# Shaping a nanobody against a staphylococcal XRE regulator

The target is an XRE family transcriptional regulator from Staphylococcus, or possibly one domain of it. The binding site is mostly helical, joining residues near the two ends of the chain.

Target sequence: MEYRNLENLKETLLEHAQELLKGLRNSEYTVQEISESSGIHQQQIYAYKDNRRNINNARFETLIKFENAYIYINNKQN

Starting nanobody: QVQLVESGGGLVQSGDSLRLSCTASGRNSNILLMGWYRQAPGKRRELVADILLSGTIKYADSVKGRFTISRDNTKDTVYLQMNSLKPEDTAVYYCNAFSANDLRDYWGKGTQVTVSS

Predicted complex (target, then binder):
């Protein structure tokens, strides 16, 4: 695994998670929808929504889970 | 395990076009990211383009406007349309896939692209 630049992937996933949280704060969808599509517990999602947890510090695996929600939301709105 | 099968590549003249394709197959079907890297002799392997399952695309600056990446998520197949080829594009092109289930990359065997002036 000599060539994969996971930092570029992580940066993109982070941007998607930030966009998702922005829509959540604007009530474009519910915490329940994000929780069900990501597999992240609602309490954790509320923590990110309300800035009690910093998304910039999220683990890579957490960002992958948010990406599942990102895909779900984009498919639903399209 | 994921297996990557590439096609395309060849010898063309400056200004020509080529289309590469690559299909990921195997037990692990959660392929989050697919893309293309290239390596010219004596140079490091560099990203050409990649595309996420969500549709987000990234290009190397050197290929923007000339190359187009696309993906068929139902077939786990990635394509690279290479237009306006230059001798500087000469390299071995490698298909890459990142599996979210394995948290690891997979690589194709590579296909030679040679652009003569």
């Amino acid at each position: 695994m000599e060539y994969r630049n996971l930092e570029n992937l992580k940066e993109t996933l982070l941007e998607h998670a930030q966009e998702l949280l922005k829509g959540l704060r604007n009530s474009e969808y519910t915490v329940q929808e994000i929780s069900e599509s990501s597999g992240i517990h609602q309490q954790q999602i509320y923590a990110y929504k309300d800035n009690r947890r910093n998304i910039n510090n999220a683990r890579f695996e957490t960002l992958i889970k948010f990406e599942n929600a990102y895909i779900y939301i984009n498919n639903k709105q399209n | 395990q994921v297996q990557l099968v590439e096609s395309g590549g060849g010898l063309v003249q400056s200004g020509d076009s080529l289309r590469l394709s690559c299909t990921a197959s195997g037990r692990n079907s959660n392929i989050l990211l697919m893309g293309w890297y290239r390596q010219a002799p004596g140079k490091r392997r560099e990203l050409v383009a990649d595309i996420l399952l969500s549709g987000t695309i990234k290009y190397a600056d050197s290929v923007k406007g000339r190359f187009t990446i696309s993906r068929d998520n139902t077939k786990d197949t990635v394509y690279l349309q290479m237009n306006s080829l230059k001798p500087e594009d000469t390299a071995v092109y490698y298909c890459n896939a990142f599996s979210a289930n394995d948290l690891r990359d997979y690589w194709g065997k590579g296909t030679q692209v040679t652009v003569s002036s």

All structures and binding effects here are computed, not measured, and may be mistaken. Numbering runs sequentially along each chain, without an antibody scheme. Mutations are always in the binder, and each mutant is compared with the parent sequence, the best design so far.

## CDR2 and its neighbours

Is D50N+R104K a good idea or a bad idea for binding? A bad idea: predicted binding drops. Binder D50 forms a salt bridge with target R4 that neutral asparagine cannot keep, while binder R104 has no lasting contact. The lost charge may matter, but the mutant cannot be placed reliably.

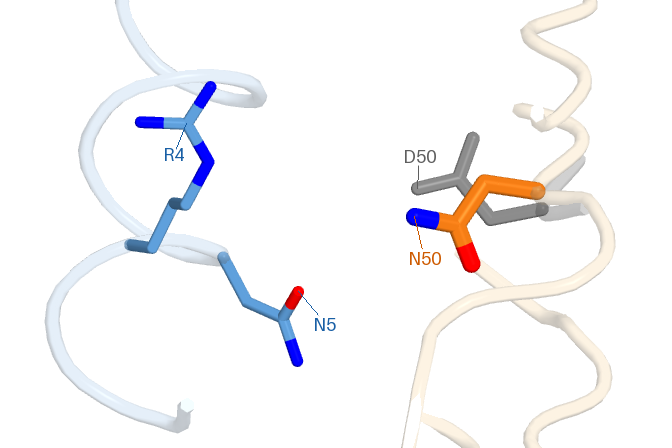
D50N beside target R4 and N5, with the old side chain gray, the new one orange and target residues blue. The close-ups each come from a single predicted structure, whose polar contacts are dashed; the text counts only contacts that most of the models share.

True or false: L52P+S54P strengthens binding? False; modelled binding weakens. Binder L52 rests against target L9 and T12, and binder S54 hydrogen-bonds to target E67. The new arrangement is uncertain, but the prolines remove a hydroxyl and could distort the loop.

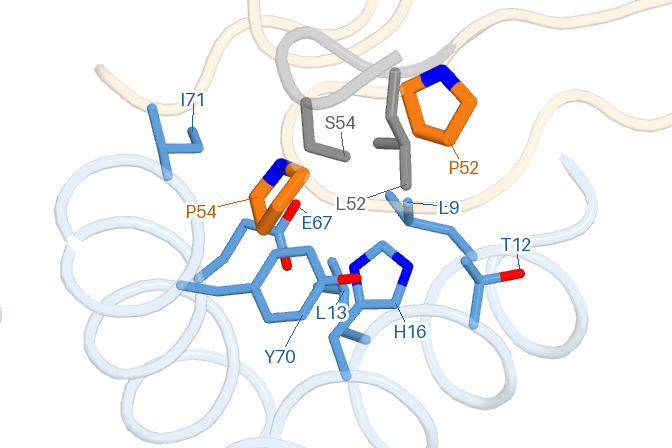
L52P+S54P overlaid on the parent's pose, near target L9, T12, E67 and Y70.

Does L52R+S54Q weaken binding? Yes, it is predicted to, and no clear binding position emerges. Charged arginine may suit target L9 poorly, and glutamine may be too long for serine's place beside target E67.

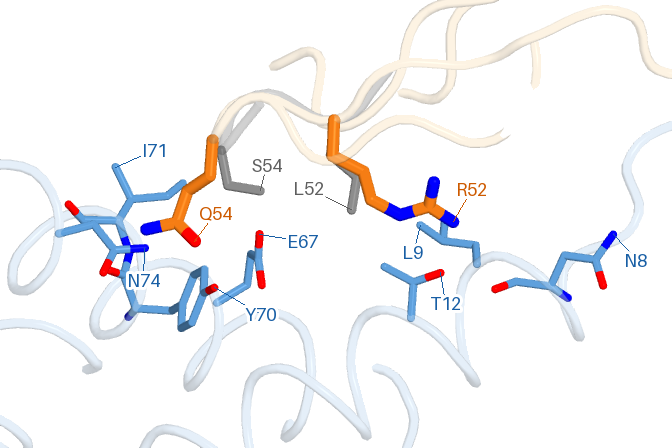
L52R+S54Q overlaid on the parent's pose, near target L9, T12, E67 and Y70.

Good or bad for binding: L33Y+L52E? Bad, by prediction. Both original leucines touch target L9. The mutant's contacts are unresolved, but a bulky ring and a carboxylate plausibly make poorer partners for that nonpolar side chain.

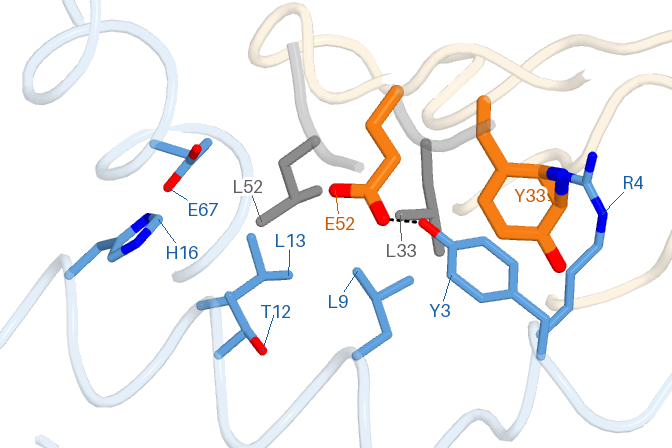
L33Y+L52E with target R4, L9, T12 and L13.

## CDR3 and the edges of the site

What about L53M+R104E, good idea or bad? Neither, really: computed binding holds about steady, and the parent sequence stays. Methionine lies against target I71 as leucine does, and binder position 104 makes no stable contact with either charge.

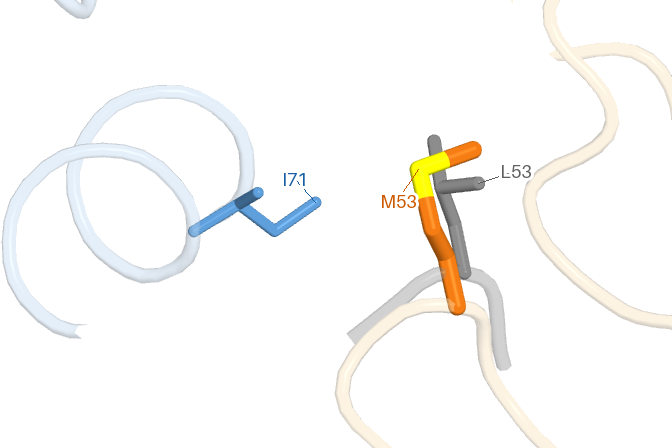
L53M beside target I71.

True or false: A100S+D105Q strengthens binding? True, predicted binding improves, and both mutations enter the parent sequence. Binder position 100 grazes target I64 before and after. Binder D105 has a salt bridge to target R4, whereas glutamine only brushes target E2, Y3, R4 and L6. Binder Y37 and D50 also lose their bonds to target R4, while binder K58 reaches target N8. These contacts do not readily explain the gain.

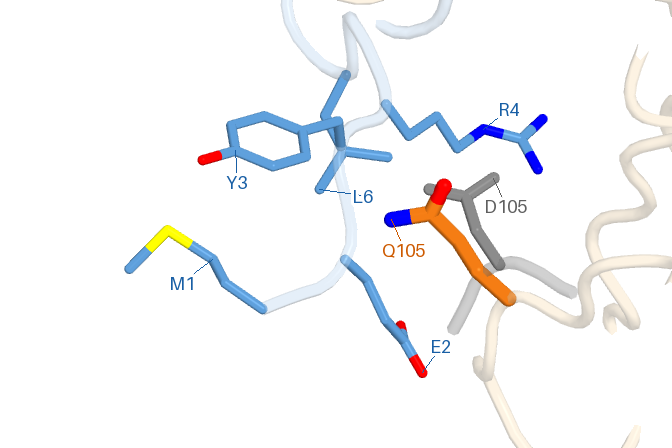
D105Q among target M1, E2, Y3, R4 and L6.

Does L33W+A97Q weaken binding? Yes, the predicted loss is large. Binder L33 sits against target L9, while binder A97 has no regular partner on the target. Tryptophan may crowd the interface, though there is no dependable structure to confirm it.

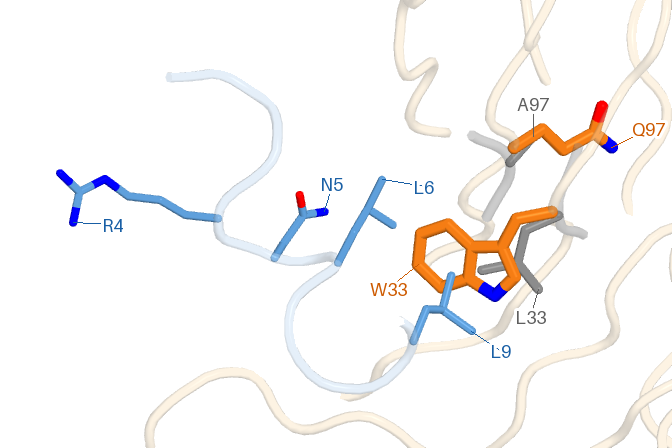
L33W+A97Q with target R4, N5, L6 and L9.

Is S99D+Q105D good or bad for binding? Bad, as modelled. Binder D105 regains its salt bridge with target R4, and binder position 99 remains unengaged. Binder T56 loses its packing with target T12, and binder K58 shifts from target N8 to T12. Added negative charge may be unwelcome at a site bearing several glutamates.

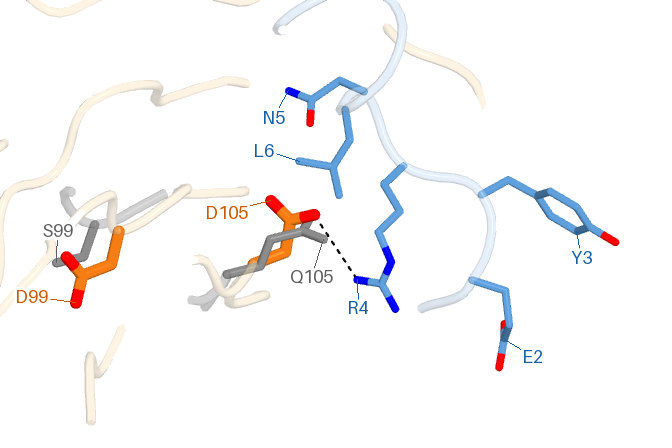
S99D+Q105D with target E2, R4, N5 and L6.

## Along the target's N-terminal helix

Good idea or bad idea: L33I+T56L? A bad idea; predicted binding falls sharply, leaving the geometry uncertain. Binder T56 touches target T12 and hydrogen-bonds to target H16, a bond that a leucine side chain cannot make. Isoleucine's different branching may also fit target L9 less well.

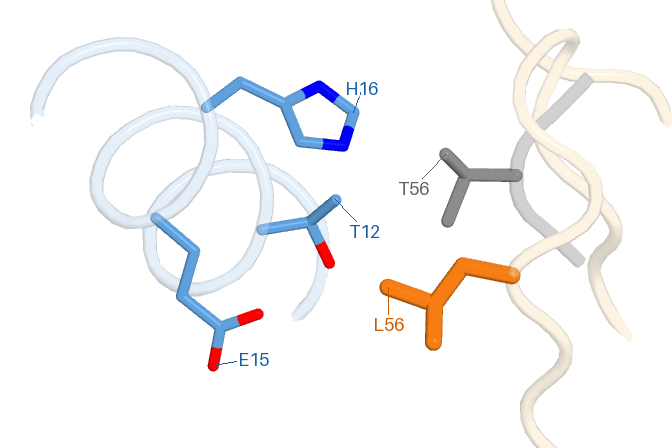
T56L beside target T12, E15 and H16.

True or false: L33F+L52V strengthens binding? False; computed binding is much weaker. Both leucines that cover target L9 change, one growing and one shrinking. This may spoil their joint fit, but the new contacts cannot be read with confidence.

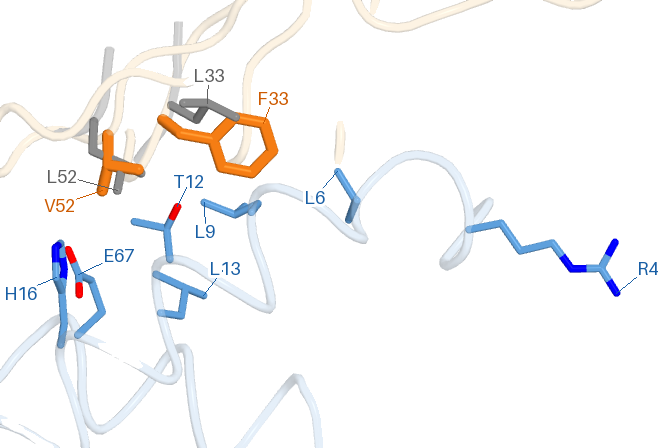
L33F+L52V with target L6, L9, T12 and L13.

Does L52V+S99N weaken binding? No, it is predicted to strengthen it, and both mutations carry forward. Valine keeps the contact with target L9 but gives up T12. Binder position 99 still lacks a steady partner, while binder S100 now settles against target I64. Since the previous mutant also carries L52V, L33F looks the likelier cause of that loss.

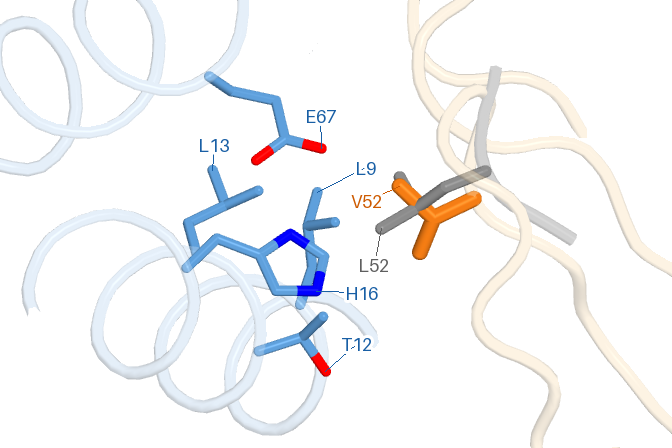
L52V beside target L9, T12, L13 and H16.

Good or bad for binding: L33F+Q105N? Very bad, by prediction. Phenylalanine still meets target L9, and asparagine keeps glutamine's hydrogen bond to target N5 and contact with L6. However, binder V52 slips from target L9 to T12, and binder K58 and S100 lose their packing with target N8 and I64, respectively. The larger ring may be nudging the interface out of place.

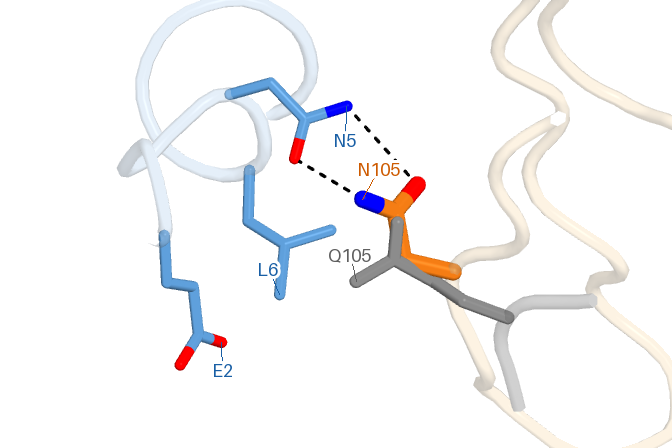
Q105N beside target E2, N5 and L6.

## Across the N-terminal and C-terminal surfaces

Is L32G+L53W a good idea or a bad one? A bad one: expected affinity drops steeply, with no convincing bound arrangement. Glycine removes the side chain lying against target I64, and tryptophan may be too bulky beside target I71. Either could be responsible.

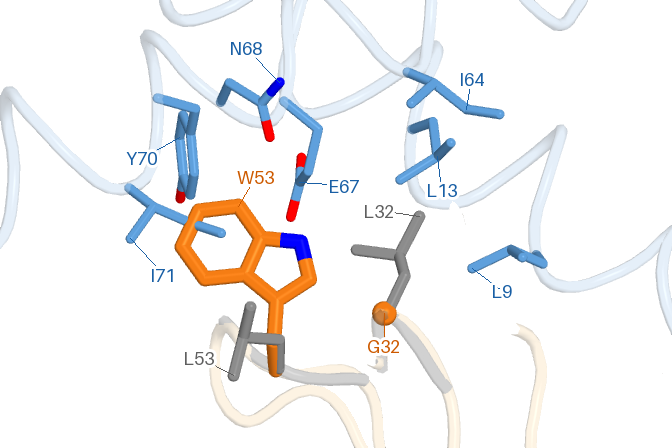
L32G+L53W overlaid on the parent's pose, near target L9, L13, I64 and I71.

True or false: L53F+Q105Y strengthens binding? False; predicted binding is far weaker. Phenylalanine stays on target I71, while tyrosine lies along target N5 and L6 and hydrogen-bonds to their backbone. Binder L32 gains target L13, but binder V52, K58 and F98 lose target L9, N8 and I64, respectively. Making room for the rings seems to cost packing elsewhere.

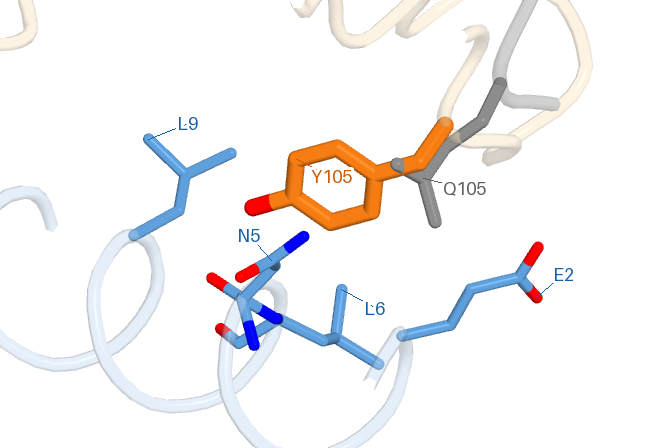
Q105Y beside target E2, N5, L6 and L9.

Does S100A+Q105E weaken binding? Yes, as modelled. Alanine only skims target I64, where serine sits closer, and binder V52 loses target L9. Glutamate retains the hydrogen bond to target N5, but its charge may be unfavorable near target E2.

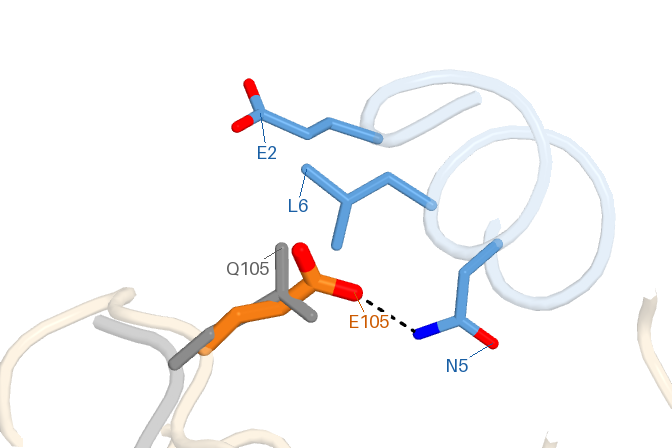
Q105E beside target E2, N5 and L6.

Is L53K+L103M good or bad for binding? Good: the predicted gain is large, and both mutations join the parent sequence. Lysine keeps leucine's contact with target I71, presumably through its hydrocarbon stem. Binder L103 meets only target E61, whereas methionine spans target F60, E61 and I64; binder K58 meanwhile leaves target N8. Methionine's flexible, nonpolar reach is a plausible explanation, although neither mutation is tested alone.

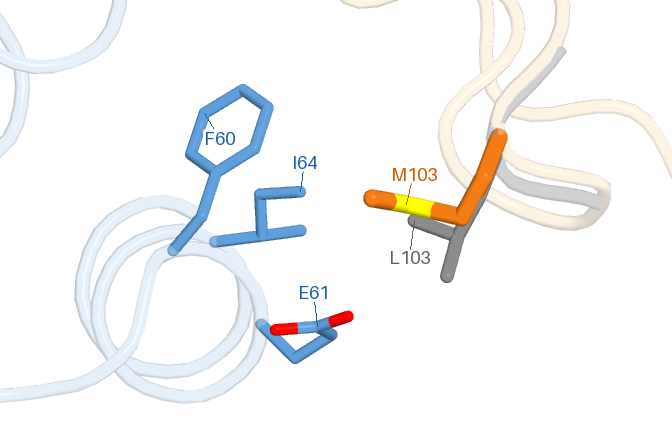
L103M beside target F60, E61 and I64.

## The hydrophobic patch between the helices

How about S54V+F98Y, good idea or bad? A bad idea; computed affinity falls a long way. Valine touches target Y70, I71 and N74 but loses serine's hydrogen bond to target E67. Tyrosine keeps phenylalanine's contacts with target L6, L9, F60 and I64, yet brings a hydroxyl to that oily patch. Binder L32, L33 and V52 also shift or lose contacts. Either change in polarity could be costly.

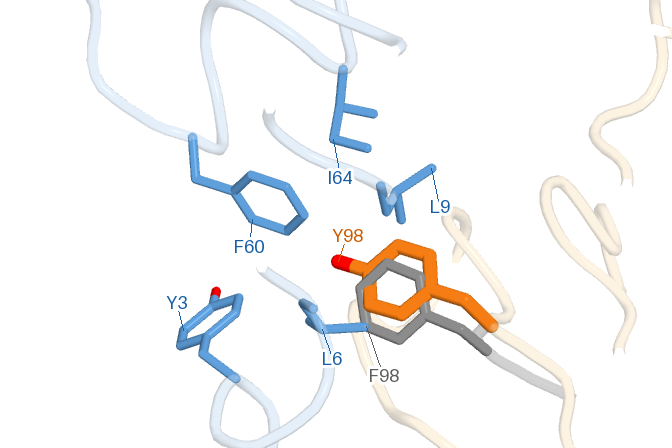
F98Y among target Y3, L6, L9, F60 and I64.

True or false: D50N+F98R strengthens binding? False; binding is predicted to be far weaker. Binder D50 now only brushes target N5, so suspicion falls on the charged arginine replacing phenylalanine at the hydrophobic patch. Still, the mutant's placement is unreliable, and D50N also appears in an earlier losing mutant.

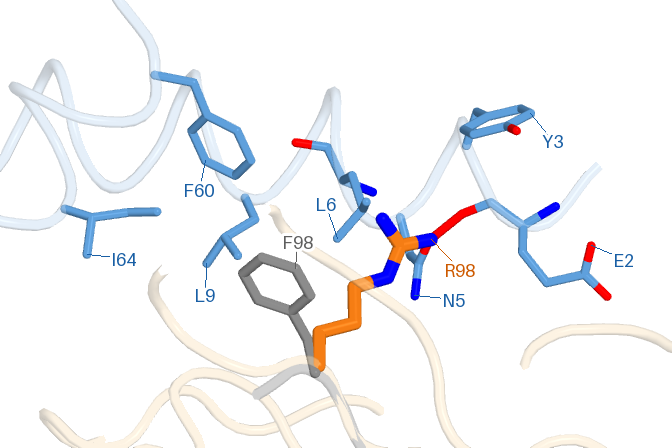
F98R overlaid on the parent's pose, near target L6, L9, F60 and I64.

## The whole interface

The best design overall carries L52V+L53K+S99N+A100S+L103M+D105Q. It is predicted to bind far better than the starting nanobody, with a confidently modelled interface.

Final sequence: QVQLVESGGGLVQSGDSLRLSCTASGRNSNILLMGWYRQAPGKRRELVADIVKSGTIKYADSVKGRFTISRDNTKDTVYLQMNSLKPEDTAVYYCNAFNSNDMRQYWGKGTQVTVSS

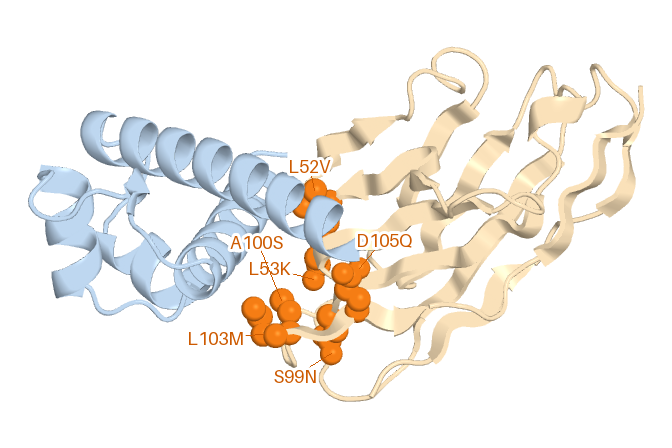
The final complex, with the target pale blue, the binder pale orange and side chains that differ from the start as orange spheres.

The predictions favor nonpolar cover for target L6, L9, F60 and I64. In the binder, that means phenylalanine at 98, leucines at 32 and 33, a compact aliphatic residue at 52 and methionine at 103. Beside target I71, binder position 53 accepts leucine, methionine or lysine, with lysine in the best design.

Around this patch, they favor neutral hydrogen-bonding side chains: binder S54 for target E67, binder T56 for target H16, and binder Q105 for target N5 and the backbone of E2. A small serine at binder position 100 sits against target I64. Binder Y37 and N96 also bond to target N5, and binder R45 pairs with target E2, though no mutant tests these.

They disfavor replacing binder L33, putting aromatic rings at 53, charge or proline at 52, or polar groups at 98, and losing the hydroxyls at 54 and 56. An acid at 105 also fares poorly, even when it makes a salt bridge. Because the mutations come in pairs, each of these preferences remains an inference.